Biochemist: The target is a bacterial WGR domain-containing protein: MASKTARVLVIDSVEQKHGDWTLCFQFCVYDYGDGKKDNGYRFIWKKPDGKLQAARGQARIPDMGSIMDLIESAKKMGWAYKGDTKTI

The starting nanobody is: QVQLQESGGGLVQPGGSLRLSCAASGFTFSGHYMSWVRQAPGEGREWVSSIDPSGDTTYYADSVKGRFTIARDNVKNTLYLLMDSLKSDDTAVYYCAKGDYIQEGVLQISYWGQGTQVTVSS

In silico complex, binder last:
């Protein structure tokens, strides 16, 4: 078998087109392959080819309105997903 | 054509148990991550559990850990959720969901079943 790699399970996603790119707000389950997992929300870009952009968890978002619109869309879809609580 | 058909829901008392089943067809079941997601009126969508294609790796939301067990039978193409110690908060429609690889290391739920109602009340 191939070596284990970190894995992301996208449970749900709301999306917003920005030209040929798509800004996504998602709830995800992360499996790091060492017995650790995290669950939570993220913002991520989808490239014009349909693949999620690898950005080490960072997404530059051009304005607050885009963020607020995606959060509102998730609320209107009835999202109640709860991620893990981390010690900060 | 992908089909996911949930069954096994019903009315149960607090502390009780249920076993949900999800019969899958129209795809290679053993090659896919599978999930349970639930939705209660007024509470919204909540992820419950996921299982990898082989059944070796399981994932649970904190709210169900230690009480629920996800399992699969790749011969019968059936996903299960064994629910113990049920609470009123577990009342919801439970959906079976099929995950697809969308790129290396990333899977996304692509298809939801019709759901089965679980009601926990005294």
């Amino acid at each position: 078998m191939a070596s284990k790699t970190a894995r992301v399970l996208v449970i749900d996603s709301v999306e917003q087109k920005h030209g040929d790119w798509t800004l996504c707000f998602q709830f995800c389950v992360y499996d790091y392959g060492d017995g650790k997992k995290d669950n939570g929300y993220r913002f991520i870009w989808k490239k014009p080819d349909g693949k999620l952009q690898a950005a080490r968890g960072q997404a530059r978002i051009p304005d607050m309105g885009s963020i607020m619109d995606l959060i509102e869309s998730a609320k209107k879809m009835g999202w109640a997903y709860k991620g893990d609580t981390k010690t900060i | 054509q992908v089909q996911l058909q949930e069954s096994g829901g019903g009315l149960v008392q607090p502390g009780g148990s249920l076993r949900l089943s999800c019969a899958a067809s129209g795809f290679t079941f053993s090659g896919h991550y599978m999930s349970w997601v639930r939705q209660a009126p007024g509470e919204g969508r909540e992820w419950v559990s996921s299982i990898d294609p082989s059944g070796d790796t399981t994932y649970y939301a904190d709210s169900v850990k230690g009480r629920f067990t996800i399992a699969r039978d790749n011969v019968k193409n059936t996903l299960y959720l064994l629910m113990d110690s049920l609470k009123s908060d577990d009342t919801a429609v439970y959906y079976c969901a099929k995950g697809d690889y969308i790129q290396e290391g990333v899977l996304q739920i692509s298809y939801w079943g019709q759901g089965t109602q679980v009601t926990v009340s005294s």

Structural biologist: Every structure and binding outcome here is computed, not measured.

Biochemist: The first trial pairs S50V with I109W, numbering sequentially along each chain. Binder Ser50 grazes target Leu9 and Ile11, while Ile109 in CDR3 rests on target Ile11 and hydrogen-bonds backbone to backbone with Val10. Is complex formation favoured or disfavoured?

Structural biologist: Strongly disfavoured in the prediction, with no reliable pose. Tryptophan may be too bulky, but either edit could be responsible. The starting design remains our reference, the best so far.

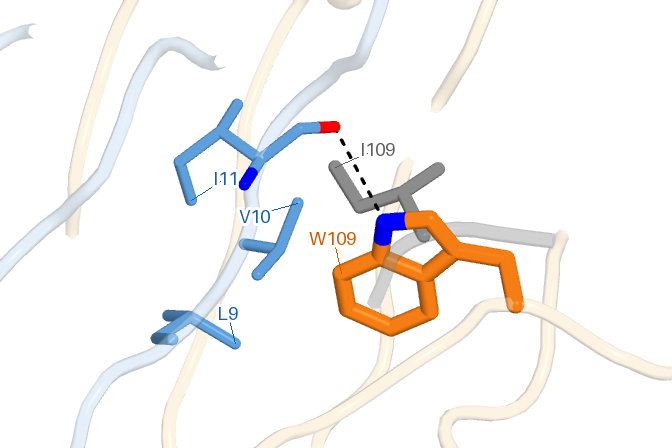
I109W, with the old side chain gray, the new one orange, and target Leu9, Val10 and Ile11 blue. Throughout, dashed lines are the polar contacts of just the one model drawn; the text follows the consensus of the predictions, so the two can differ.

Biochemist: Ile102 in CDR3 contacts target Leu52. Is I102V a gain-of-affinity edit?

Structural biologist: Yes, predicted affinity improves, and this becomes the reference. Valine makes no lasting target contact, while binder Trp47 gains target Phe27. The local contacts don't explain the improvement.

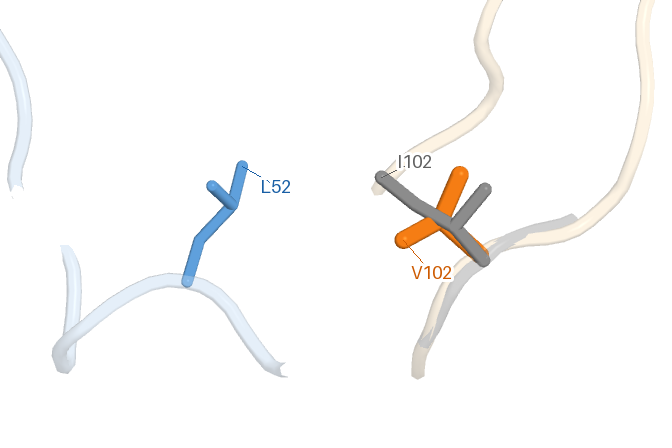
I102V with target Leu52.

Biochemist: Thr57 in CDR2 brushes target Asp31 and Lys37. Does T57S reduce affinity?

Structural biologist: No, predicted affinity holds, and the reference stays. Serine brushes only Asp31, and binder Tyr33 loses its hydrogen bond to target Arg7. The threonine methyl seems dispensable.

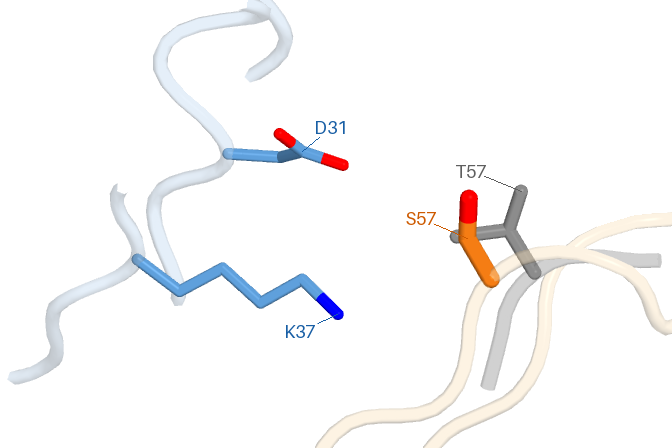
T57S with target Asp31 and Lys37.

Biochemist: Tyr33 in CDR1 lies against target Arg7 and hydrogen-bonds to it. Does Y33E favour or disfavour the complex?

Structural biologist: It is predicted to disfavour it heavily. Glutamate forms a salt bridge with Arg7, but the pose shifts and binder Arg45 loses backbone bonds to target Gly78 and Tyr81. A charge pair apparently cannot replace the ring.

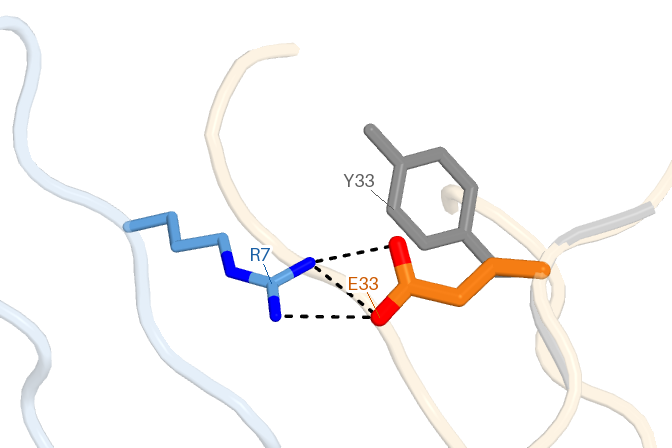
Y33E with target Arg7, the old binder laid onto the new pose.

Biochemist: Leu107 in CDR3 touches target Leu9 and pairs with the backbone of Val8 and Val10. Does L107V gain affinity?

Structural biologist: Yes, modelled affinity rises, so the reference takes this edit. Valine keeps those contacts and adds target Ala6. Binder Tyr33 switches its hydrogen bond from target Arg7 to the Ala6 backbone, and binder Gly105 gains a backbone bond to Arg7. A beta-branched residue probably suits this strand-like pairing.

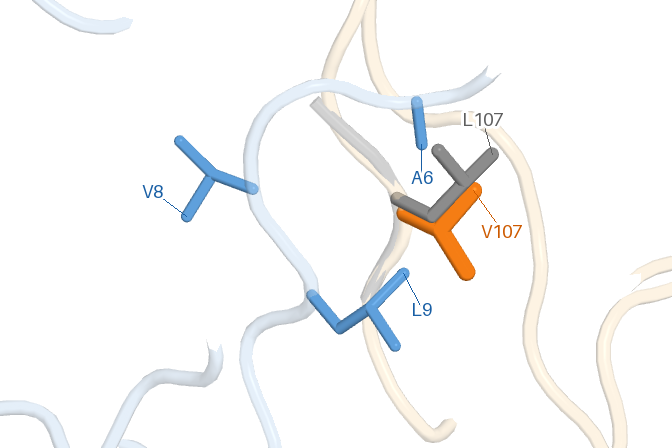
L107V with target Ala6, Val8 and Leu9.

Biochemist: Binder Ser35 skims target Ile11, which binder Ile109 leans on beside its bond to target Val10. Do S35I and I109E together reduce affinity?

Structural biologist: Yes, predicted affinity falls sharply, and no convincing pose emerges. Burying a charge against Ile11 could be costly, though the edits aren't separated.

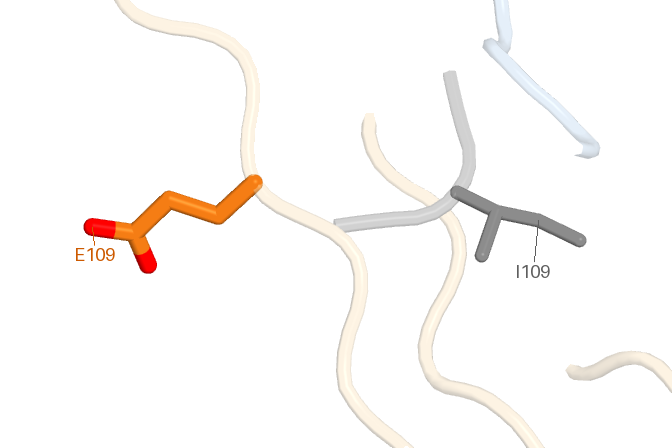
I109E, the old binder laid onto the new pose.

Biochemist: Gly105 in CDR3 makes backbone bonds with target Arg7 and Val8. Is binding favoured or disfavoured by G105L?

Structural biologist: Neither, as modelled. Leucine keeps the Val8 bond and lies against Arg7, while binder Tyr33 moves from target Ala6 back to Arg7. Gains and losses seem to cancel.

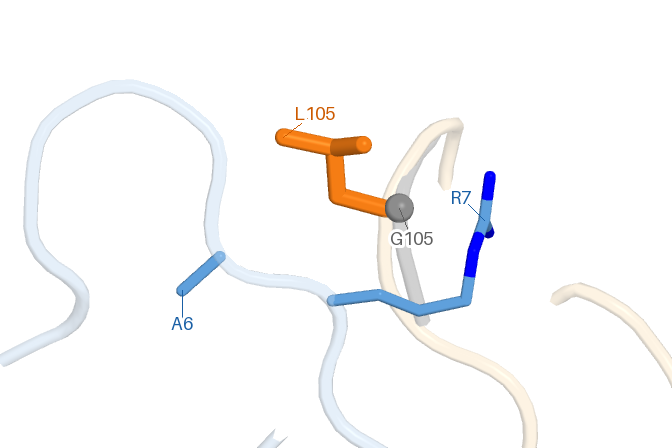
G105L with target Ala6 and Arg7.

Biochemist: Tyr59 in CDR2 covers target Leu9, Val29, Asp31 and Lys37, hydrogen-bonding to Asp31. Is Y59D a gain-of-affinity edit?

Structural biologist: No, it lowers predicted affinity. Aspartate forms a salt bridge with Lys37 but sits near the like-charged Asp31, and the pose shifts. Repulsion and lost hydrophobic contact probably outweigh the bridge.

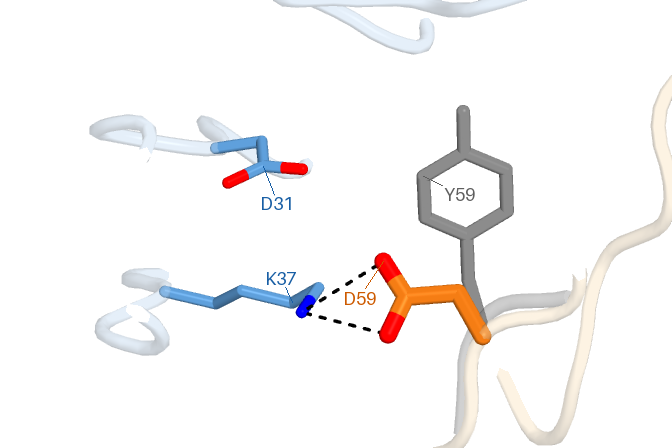
Y59D with target Asp31 and Lys37, the old binder laid onto the new pose.

Biochemist: Gln103 in CDR3 lies along target Lys51 and Leu52 and hydrogen-bonds to the Leu52 backbone. Does Q103E reduce affinity?

Structural biologist: No, computed affinity stays about level. Glutamate preserves those contacts, suggesting that its similar shape matters more than its negative charge.

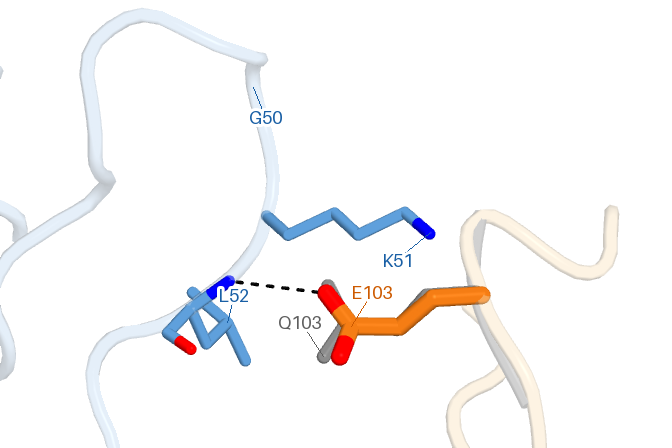
Q103E with target Gly50, Lys51 and Leu52.

Biochemist: Back at binder Gly105, bonded to the target's Arg7 and Val8 backbone, does G105R favour or disfavour association?

Structural biologist: Neither, by prediction. Arginine keeps the Val8 bond and reaches target Thr5, but brings positive charge near Arg7. The position appears tolerant, perhaps because that bond needs no particular side chain.

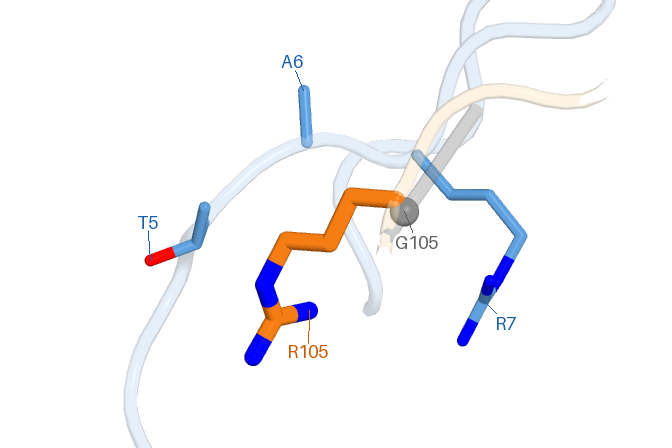
G105R with target Thr5, Ala6 and Arg7.

Biochemist: Does Y59R improve affinity, replacing the binder ring that spans target Leu9, Val29, Asp31 and Lys37?

Structural biologist: No, expected affinity drops. Arginine forms a salt bridge with Asp31 but gives up the others, and binder Arg45 loses backbone bonds to target Gly78 and Tyr81. Even a complementary charge seems a poor trade for broad packing.

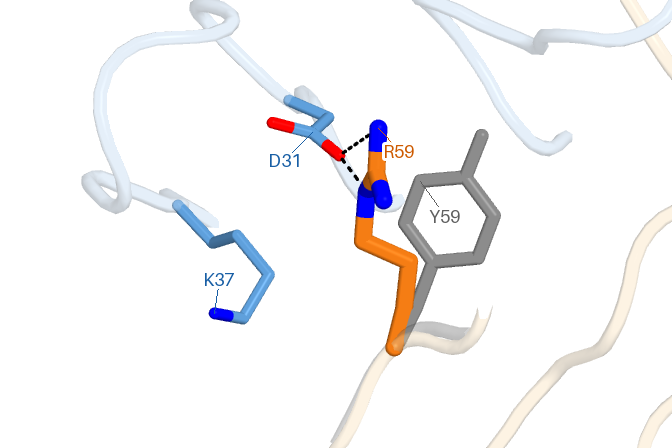
Y59R with target Asp31 and Lys37, the old binder laid onto the new pose.

Biochemist: Does Q103K weaken binding, where the binder's glutamine meets target Lys51 and Leu52?

Structural biologist: Yes, the predicted loss is large. Lysine retains the bond to the Leu52 backbone but no longer nestles against either residue. Repulsion from Lys51 is plausible, since glutamate is tolerated.

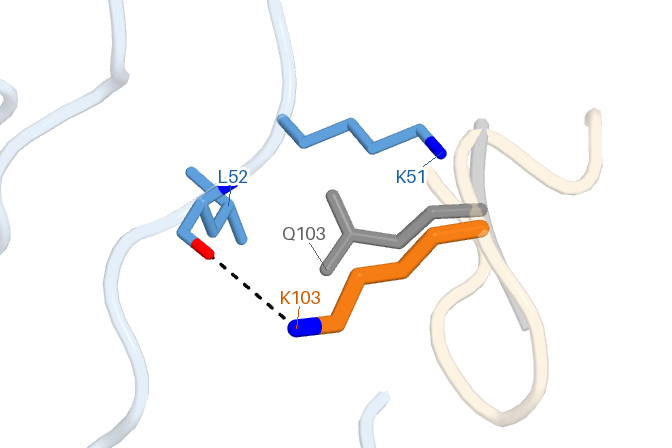
Q103K with target Lys51 and Leu52.

Biochemist: Thr58 in CDR2 hydrogen-bonds through its backbone to target Lys37. Is the complex favoured or disfavoured by T58S?

Structural biologist: Neither; predicted formation is essentially unaffected. The bond survives, presumably because it doesn't involve the side chain.

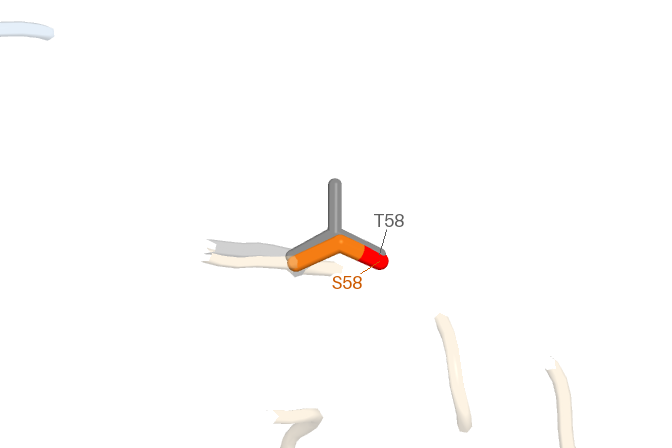
A close view of T58S.

Biochemist: Binder Gln103 contacts target Lys51 and Leu52, and binder Ile109 meets target Val10 and Ile11. Do Q103I and I109Y together gain affinity?

Structural biologist: No, predicted binding is far weaker, without a trustworthy pose. Every pair that alters Ile109 has fared this way, which suggests a tight fit there, but none isolates it.

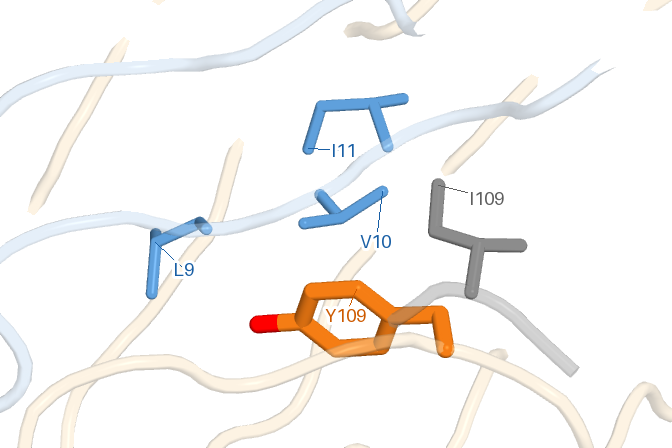
I109Y with target Leu9, Val10 and Ile11.

Biochemist: Binder Tyr33 touches target Ala6 and Leu9 and bonds to the Ala6 backbone, while binder Thr58 bonds to target Lys37. Does Y33N with T58Q reduce affinity?

Structural biologist: Yes, modelled affinity falls. Asparagine keeps only Leu9, glutamine scarcely reaches Lys37, and binder Tyr59 loses Leu9. Either edit could account for the decline.

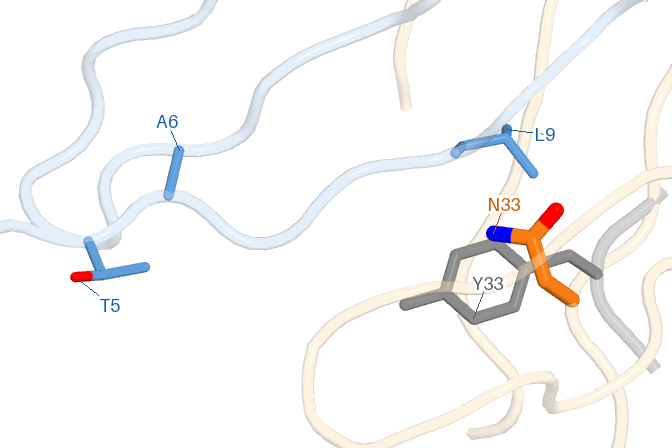
Y33N with target Thr5, Ala6 and Leu9.

Biochemist: Gln108 in CDR3 sits against target Val10. Does Q108M favour or disfavour binding?

Structural biologist: Neither, in the prediction, so the reference stands. Methionine makes the same contact, and its extra hydrophobicity apparently adds little.

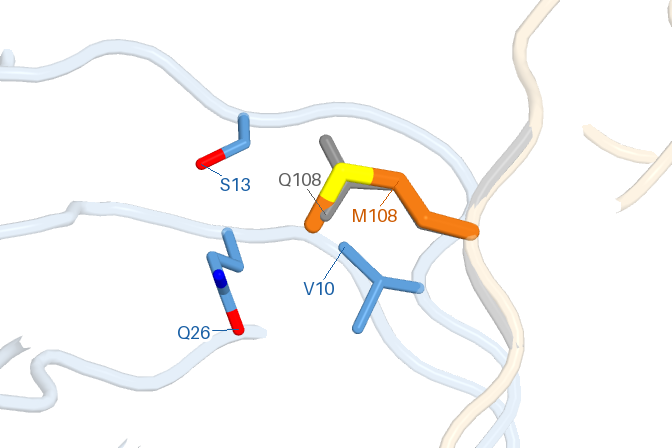
Q108M with target Val10, Ser13 and Gln26.

Biochemist: Neither Gly31 in CDR1 nor Gly99 in CDR3 consistently touches the target. Is G31D with G99F a gain in affinity?

Structural biologist: Yes, predicted affinity improves, and both join the reference. Phenylalanine settles onto target Leu9 and Ile11, while aspartate only grazes target Met1. Covering that hydrophobic surface is a plausible reason, though neither edit is tested alone.

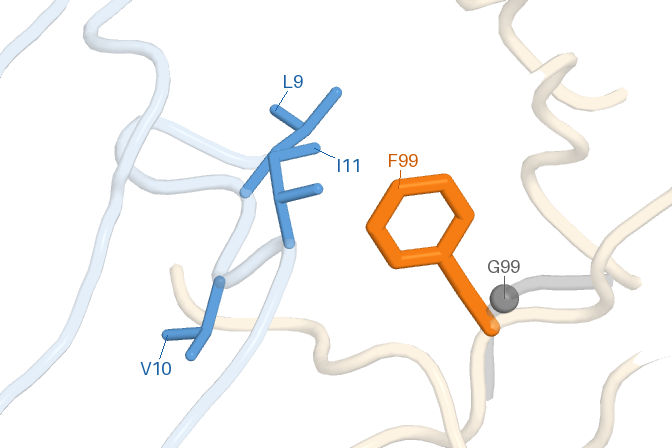
G99F with target Leu9, Val10 and Ile11.

Biochemist: Binder Tyr59 still spans target Leu9, Val29, Asp31 and Lys37. Does Y59W reduce affinity?

Structural biologist: Yes, computed affinity declines. Tryptophan loses Leu9 and hydrogen-bonds to the backbone of target Tyr30 instead of to Asp31, and the pose shifts. The larger ring probably cannot sit as tyrosine does.

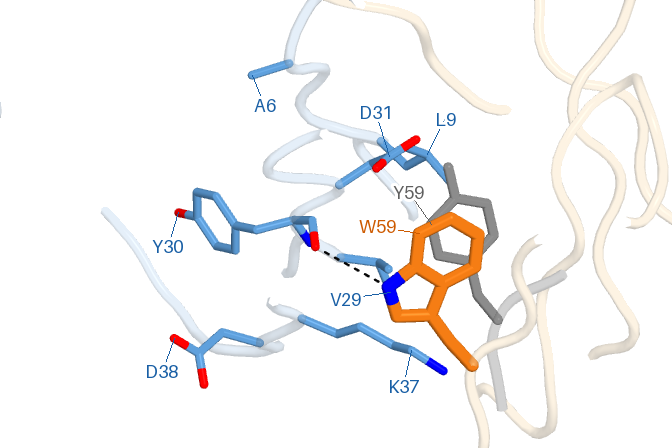
Y59W with target residues including Leu9, Val29, Tyr30, Asp31 and Lys37.

Biochemist: S50P with Y59I replaces that same tyrosine and the CDR2 serine that skims target Leu9 and Ile11. Is complex formation favoured or disfavoured?

Structural biologist: Disfavoured, as predicted. Proline rests on Leu9, but isoleucine misses target Leu9 and Val29 and the hydrogen bond to Asp31. That fits a preference for tyrosine, although proline may contribute.

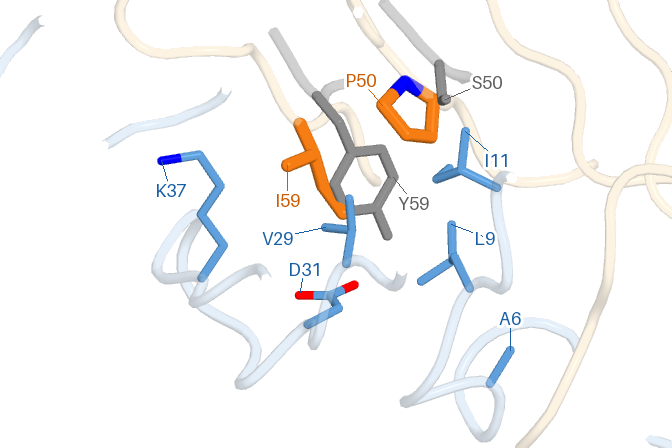
Y59I and S50P with target residues including Leu9, Ile11, Val29, Asp31 and Lys37.

Biochemist: Which design is best overall?

Structural biologist: The one carrying G31D, G99F, I102V and L107V, predicted to bind far better than the start, with a confidently modelled interface: QVQLQESGGGLVQPGGSLRLSCAASGFTFSDHYMSWVRQAPGEGREWVSSIDPSGDTTYYADSVKGRFTIARDNVKNTLYLLMDSLKSDDTAVYYCAKFDYVQEGVVQISYWGQGTQVTVSS

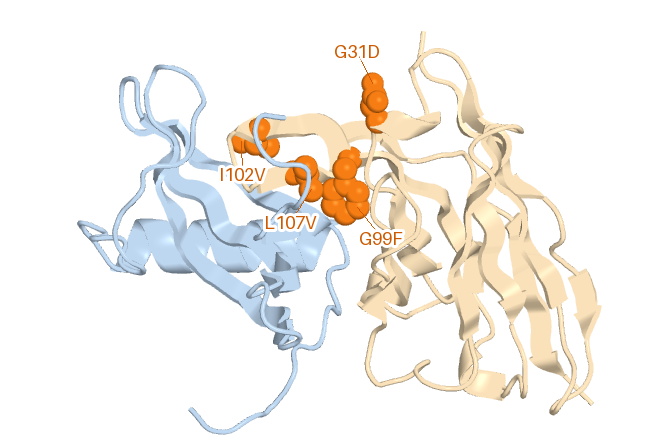
The final complex, with the target pale blue, the binder pale orange, and side chains that differ from the start as orange spheres.

Biochemist: What does this target want from a binder?

Structural biologist: The predictions favour a CDR3 whose backbone, at 105, 107 and 109, pairs with the target's Arg7 to Val10 stretch. Valine is preferred to leucine at binder position 107 and to isoleucine at 102. Hydrophobic cover for target Leu9 and Ile11 also looks useful, supplied by binder Val107, Ile109 and Phe99, though the evidence for the latter two comes from paired edits.

Elsewhere on the binder, they favour tyrosine at 33 and 59, combining packing with a hydrogen bond, and glutamine or glutamate at 103. The framework takes part too, although no edit probes it: Arg45 forms a salt bridge with target Asp12, and Trp47 lies on target Ile11, Phe27, Val29 and Tyr81. Binder positions 57, 58, 105 and 108 accept the single edits tried, without benefit.

The predictions argue against trading either tyrosine for a salt bridge, enlarging the ring at 59 or placing lysine at 103, and, less certainly, against an aromatic or charged residue at 109.